Scientist: A tryptophan stands out among the arginines and aliphatic side chains on one helical face of our target, a hemerythrin domain-containing protein from Sphingomonas.

The target reads: MDMLTQRLLDIFDGHHRRATAIMTAQRALLAPGSAPDPAAQARHRWELLRVLVEFQIFKHRDIFDPVIRQGDARMAARARVLKAECAELGAEVRAFVAGWSDGSVDRDWDRFRTATLALIAKVERGLAGQRQVLATMVAPPARSPVANGPIR

The starting minibinder reads: MTLKEIRRKLREAFKKGKEDALDFILEAMSEASKDPKGPEKQMAFLLKVQNYALNGEYEKAMKAIDA

In silico complex, binder last:
Amino acid sequence: MDMLTQRLLDIFDGHHRRATAIMTAQRALLAPGSAPDPAAQARHRWELLRVLVEFQIFKHRDIFDPVIRQGDARMAARARVLKAECAELGAEVRAFVAGWSDGSVDRDWDRFRTATLALIAKVERGLAGQRQVLATMVAPPARSPVANGPIR
Amino acid sequence: MTLKEIRRKLREAFKKGKEDALDFILEAMSEASKDPKGPEKQMAFLLKVQNYALNGEYEKAMKAIDA
Repeated sequence: MDMLTQRLLDIFDGHHRRATAIMTAQRALLAPGSAPDPAAQARHRWELLRVLVEFQIFKHRDIFDPVIRQGDARMAARARVLKAECAELGAEVRAFVAGWSDGSVDRDWDRFRTATLALIAKVERGLAGQRQVLATMVAPPARSPVANGPIR
Repeated sequence: MTLKEIRRKLREAFKKGKEDALDFILEAMSEASKDPKGPEKQMAFLLKVQNYALNGEYEKAMKAIDA
């Protein structure tokens, strides 16, 4: 257990809970048979975007970029791959928002619902297992033989 | 906060560095999400610049800010 690692994972968990909560709320607003509510959807769409971008910035600024700068070569390469994947998903979210910001939600409610649920599912898949992967990236180097070395 | 104000402050933040720019973007997005008039222009702009900044594409970020 490293205090810095635990702090980063606690912050990650906060972001993860907020993302899960807003995606769950969005799914409920899109439940089968629900009436179209473009105003509620607009507010939820922007809040979902804000939550996901805050999460993305945290991961890039506090995990990926420091590991790329200061990690060993293997961890830096791994962080670059995850950063690129995170950036690609962010681009998909941005394209989704741009594509639906022209008032088309009213015209194409079923298409909007399907597209939104597909985006949410993709985000959920991208987050699956991510905590464990990031934990390995921020853990002290395997000399956690801290018990074998400096702590003494 | 107006889009003009966001551009000005973001330009100033980028001069200080990537971290200052990202901090401002987070603050501006939070403020815009509370705007009852609909934050679409502000959010679309902030999201575009945020994406460039995270990818290290600073020329594209500044071009978007100055457009």

Colleague: That is the target's Trp46, and the binder's second and third helices lie across that face. Every structure and outcome here is computed, and none is measured.

Scientist: What's the verdict on E40M in the binder?

Colleague: Very unfavourable, with much weaker predicted binding. Glu40, in the third helix, forms a salt bridge with the target's Arg45 and rests against its Trp46. With methionine, no reliable pose emerges, which suggests that length without charge is not enough. The starting design remains the incumbent, our best so far.

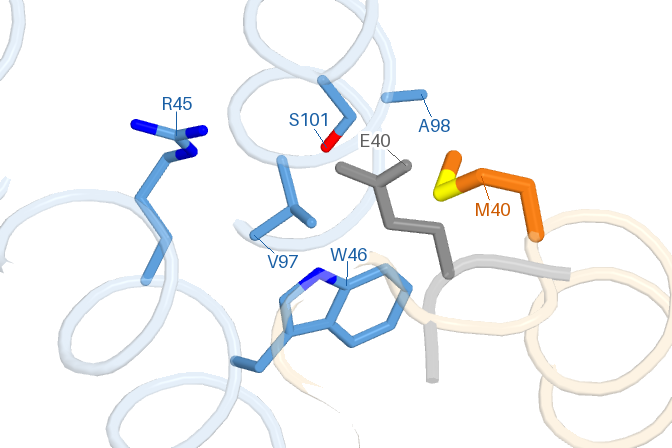
E40M near the target's Arg45 and Trp46, with the old side chain gray, the new one orange and target residues blue. Dashes in these pictures mark polar contacts in a single prediction; some don't hold up in repeat predictions, and the text doesn't count them.

Scientist: How does L47M alter the interaction?

Colleague: It leaves the predicted interaction about the same. Leu47, also in the third helix, lies against the target's Leu49 and Arg94. Methionine keeps Arg94 and trades Leu49 for Val53, Gly90 and Val93. Either hydrophobic side chain seems to suit the patch, and leucine stays.

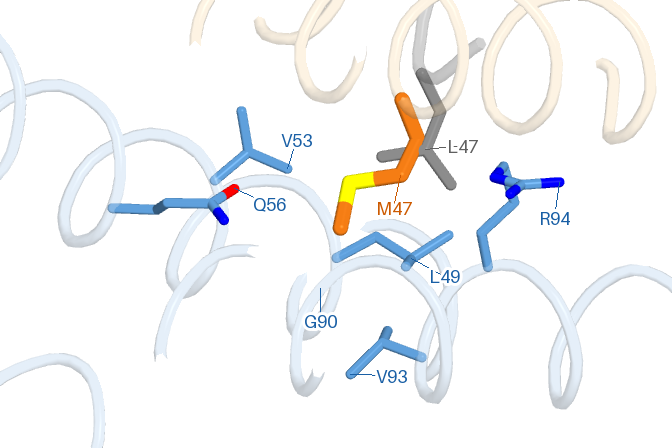
L47M among the target's Leu49, Val53, Val93 and Arg94.

Scientist: Would L26E help or hurt?

Colleague: Hurt, by the prediction. Leu26, in the second helix, sits against the target's Glu54 and Ile57, whereas the variant has no dependable pose. An acid probably fits badly between another acid and a hydrocarbon side chain. Leucine is kept.

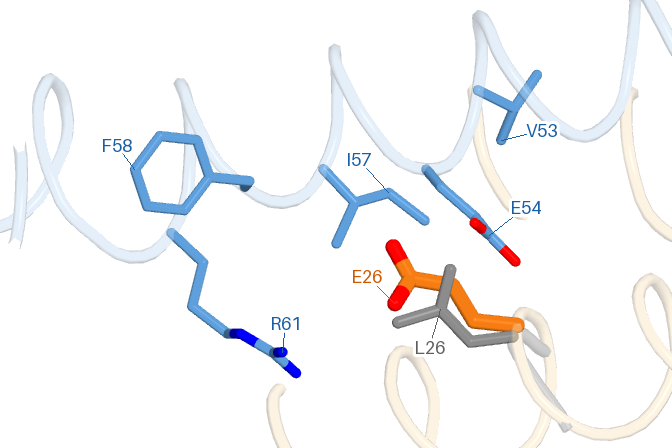
L26E laid onto the earlier design's pose, near the target's Val53, Glu54 and Ile57.

Scientist: Your verdict on S33A/A44V/K48E/N51D?

Colleague: Very favourable: predicted binding improves greatly. Ser33 only grazes the target, while Ala33 settles against its Trp46. Val44 reaches the target's Ala98, where alanine has no lasting contact. Positions 48 and 51 merely brush the target's Arg94 before and after, though acids could complement its charge. The binder's Leu26 also gains the target's Val53, and Leu47 gains its Val97. No single change can take the credit, and all four enter the new incumbent.

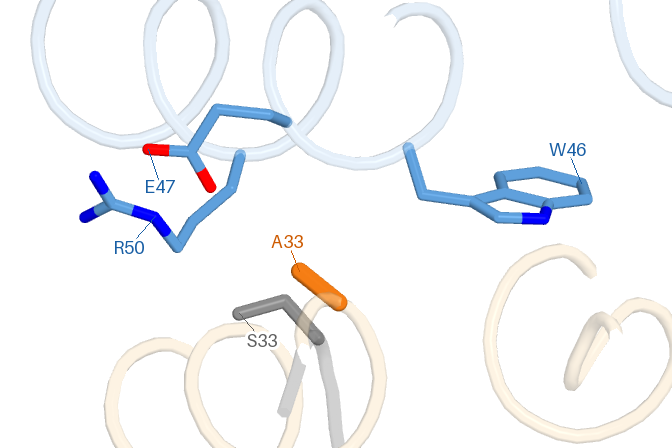
S33A beside the target's Trp46, Glu47 and Arg50.

Scientist: State what E19D does to the interaction.

Colleague: The modelled interaction is enhanced. Glu19, in the second helix, both leans on the target's Arg61 and pairs with its charge. Aspartate keeps just the salt bridge. The contacts don't explain the gain, although a shorter side chain may give up less freedom on binding. Asp19 is carried forward.

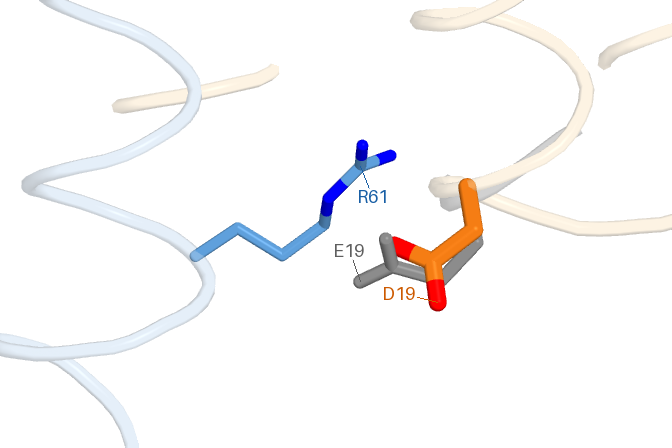
E19D next to the target's Arg61.

Scientist: Does E40D help or hurt?

Colleague: It is predicted to hurt badly. Glu40 now touches the target's Ser101 as well as Arg45 and Trp46. Aspartate loses the salt bridge and only skims Trp46, while the binder's Val44 leaves the target's Ala98. The charge is the same, so reach seems to matter. Glutamate stays.

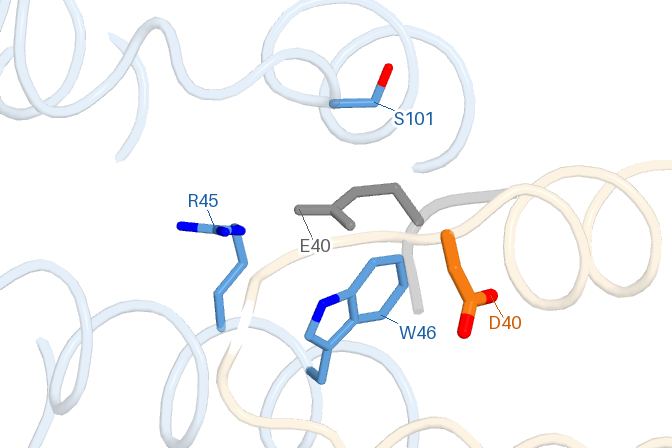
E40D with the target's Arg45, Trp46 and Ser101.

Scientist: What's the verdict on D19V?

Colleague: Strongly unfavourable, with far weaker computed binding. Valine hardly meets the target's Arg61 and cannot replace aspartate's salt bridge, which appears valuable in this pose. The incumbent keeps Asp19.

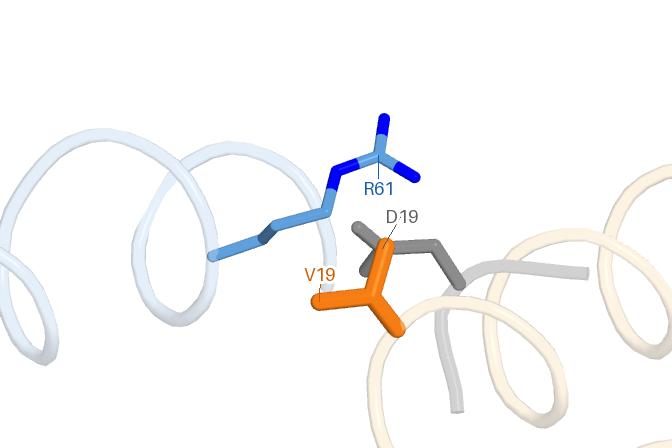
D19V beside the target's Arg61.

Scientist: How does D19Q/L22N/L26Y/L54M alter the interaction?

Colleague: Predicted binding is roughly unaltered, but the binder shifts. Gln19 and Asn22 make no stable contact, giving up the target's Arg61 and Ile57 respectively. Tyr26 leaves leucine's patch around the target's Val53 and Ile57 to lie against His60 and Arg61, hydrogen-bonding to the histidine. Position 54 moves from the target's Gln56, Ile57 and His60 to rest on Lys83 and Ala87.

The binder's Lys18 and Asp23 lose their salt bridges, while its Met29 picks up the target's Ile57 and its Ala33 hydrogen-bonds through backbone to the target's Arg50. New contacts plausibly offset the losses, so the acid at 19 may be dispensable in another pose. The incumbent stands.

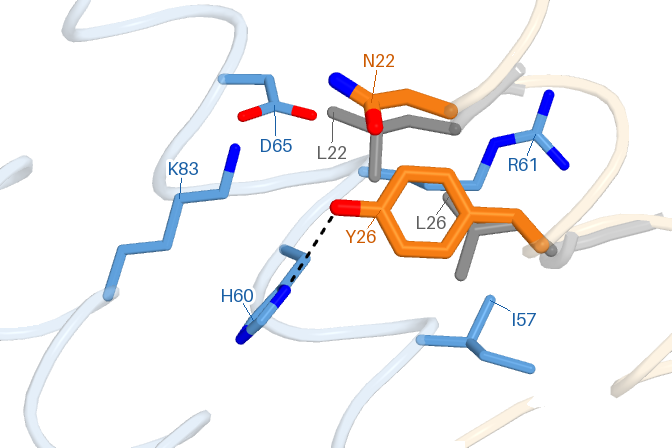
L26Y and L22N, with the old binder laid onto the new pose, near the target's Ile57, His60 and Arg61.

Scientist: Would L54Y help or hurt?

Colleague: Hurt, and heavily, in the model. Tyrosine still touches the target's Gln56, Ile57 and His60, but lacks Leu54's backbone hydrogen bond to Lys83. The binder's Gln50 loses its hydrogen bond to the target's Gln56, and Ala33 and Val44 lose their partners too. The ring may be too bulky to let the helix seat properly. Leucine remains.

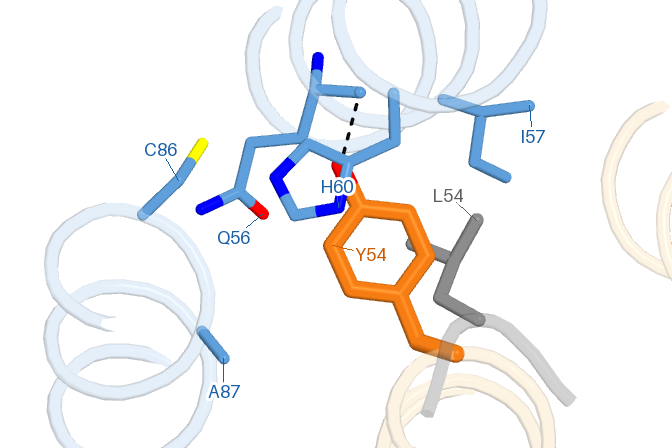
L54Y against the target's Gln56, Ile57 and His60.

Scientist: And the verdict on L22I/A33L/E48Y/L54Y?

Colleague: Very unfavourable, with predicted binding sharply down. Ile22 holds the target's Ile57 as leucine does, and Leu33 extends from its Trp46 to Glu47 and Arg50. Tyr48 finds no steady partner, and Tyr54 keeps only the target's Ile57 and His60. The binder's Lys18 and Glu40 lose their salt bridges. L54Y is damaging alone and could account for this, so the other changes are hard to judge. None is kept.

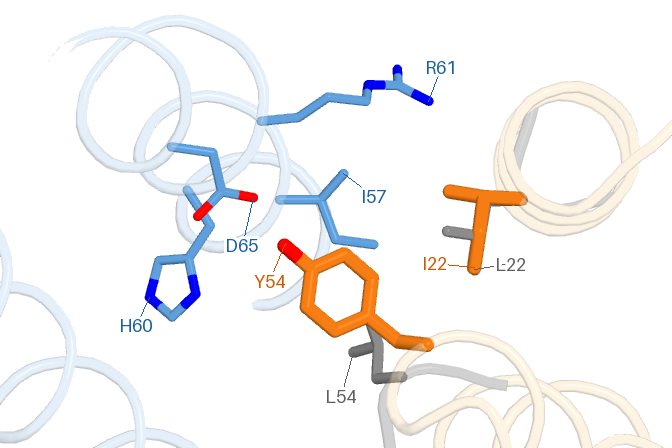
L54Y and L22I, with the old binder laid onto the new pose, near the target's Ile57 and His60.

Scientist: State how M43W affects the interaction.

Colleague: The computed interaction is greatly diminished. Either side chain at this third-helix position touches the target's Trp46 and Leu49. With tryptophan, though, the binder's Leu26, Met29 and Ala33 lose the target's Val53, Arg50 and Trp46 respectively. The rigid ring may prop the second helix away, so methionine stays.

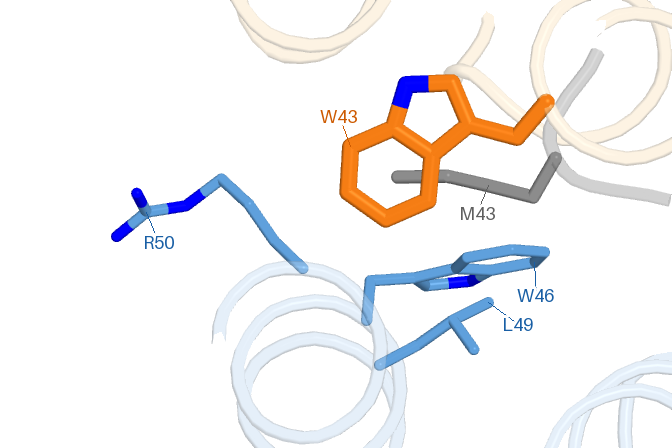
M43W by the target's Trp46, Leu49 and Arg50.

Scientist: Would V44W help or hurt?

Colleague: It is expected to hurt. Valine touches only the target's Ala98, and tryptophan adds Trp46, Arg94 and Val97. But the binder's Glu40 loses its salt bridge, and its Leu26 and Ala33 lose some packing. The local gain seems to cost the wider fit, and valine is retained.

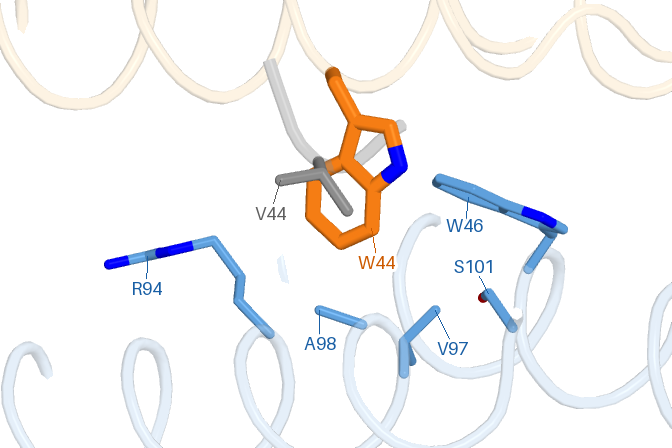
V44W among the target's Trp46, Arg94, Val97 and Ala98.

Scientist: What's the verdict on P39A?

Colleague: Favourable: predicted binding improves. Both residues, early in the third helix, rest on the target's Trp46. The differences lie elsewhere: the binder's Ser30 and Leu26 form hydrogen bonds with the target's Arg50, the latter through backbone, while Ala33 leaves the target's Trp46 and Gln50 leaves its Ile57. Removing the proline ring may let the helices settle differently. This becomes the incumbent.

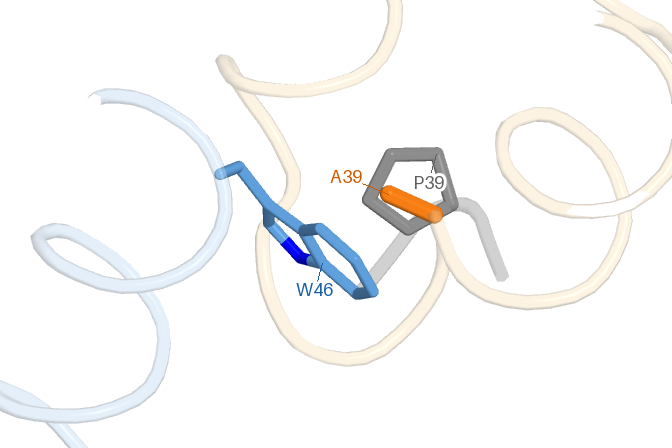
P39A against the target's Trp46.

Scientist: How does E40D alter the interaction in this incumbent?

Colleague: The predicted interaction is diminished, though less severely than before. Aspartate now preserves glutamate's contacts with the target's Arg45, Trp46 and Ser101, but the binder's Leu26 and Ser30 let go of the target's Arg50. Perhaps the shorter acid reaches its partner only by pulling the binder out of position. Glu40 stays.

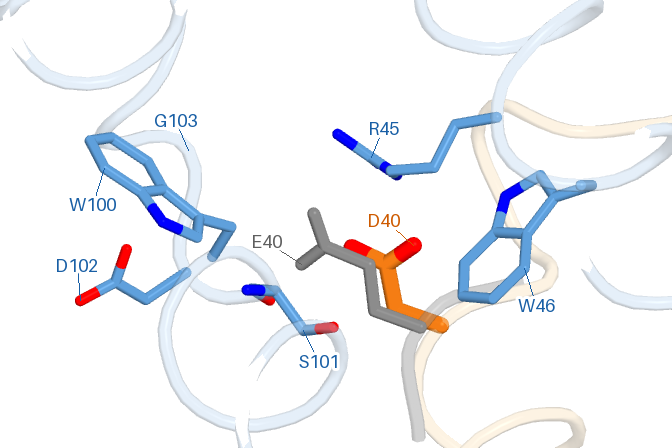
E40D near the target's Arg45, Trp46 and Ser101.

Scientist: Would E40R/E48K/D51L/N55D help or hurt?

Colleague: Hurt badly, according to the prediction, and no trustworthy pose remains. In the incumbent, Glu40 pairs with the target's Arg45 and Asp51 now pairs with its Arg94, while Glu48 and Asn55 touch only lightly. Stripping acids and adding positive charges opposite arginines is a likely cause, but this step cannot apportion blame. None is adopted.

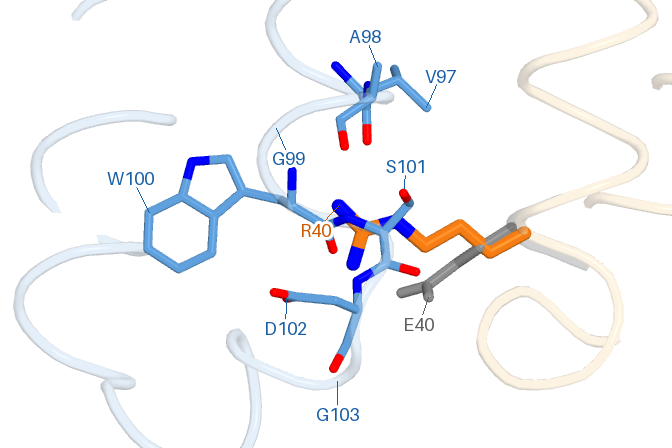
E40R laid onto the earlier design's pose, near the target's Ala98, Trp100 and Ser101.

Scientist: What's the verdict on A67S?

Colleague: Neutral. Predicted binding is essentially unchanged. Neither alanine nor serine at the binder's C-terminus makes lasting contact with the target, so alanine stays.

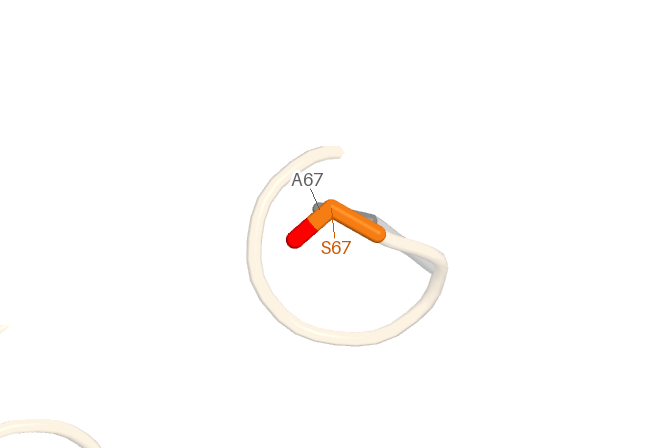
A67S, with no target residue close enough to be drawn.

Scientist: Which design comes out best overall?

Colleague: The one carrying E19D/S33A/P39A/A44V/K48E/N51D. It has a confidently modelled interface and far better predicted binding than the start.

Its sequence is: MTLKEIRRKLREAFKKGKDDALDFILEAMSEAAKDPKGAEKQMVFLLEVQDYALNGEYEKAMKAIDA

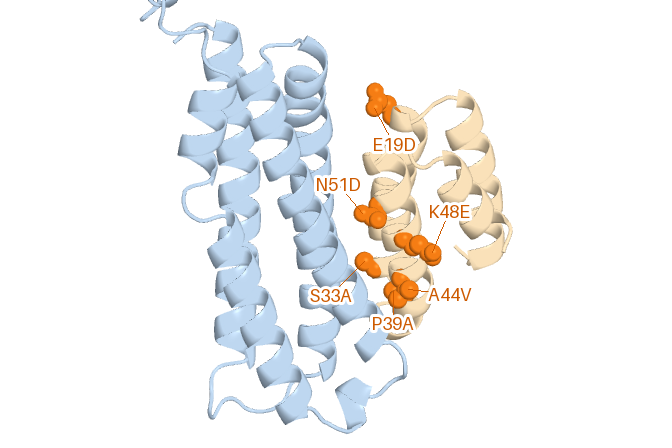
The whole final complex, target pale blue and binder pale orange, with side chains that differ from the start as orange spheres.

Scientist: So what does this target want from a binder?

Colleague: The predictions favour a hydrophobic centre edged with acids that meet the target's arginines. On the binder, that means glutamate at 40 for the target's Arg45 and aspartate at 19 for its Arg61. Asp23 also pairs with the target's Arg61, Asp51 with its Arg94 and Lys18 with its Asp65, though none is tested alone.

In the centre, the binder's Leu22, Leu26, Met29, Met43, Leu47 and Leu54 cover the target's surface from Trp46 to His60, with methionine also acceptable at 47. The predictions favour alanine over proline at 39 and valine over tryptophan at 44, and the best design has Ser30 and Gln50 hydrogen-bonding to the target's Arg50 and Gln56.

In this pose, they argue against shortening or neutralising the binder's acid at 40, placing valine at 19 or glutamate at 26, and putting large aromatic rings at 43, 44 or 54.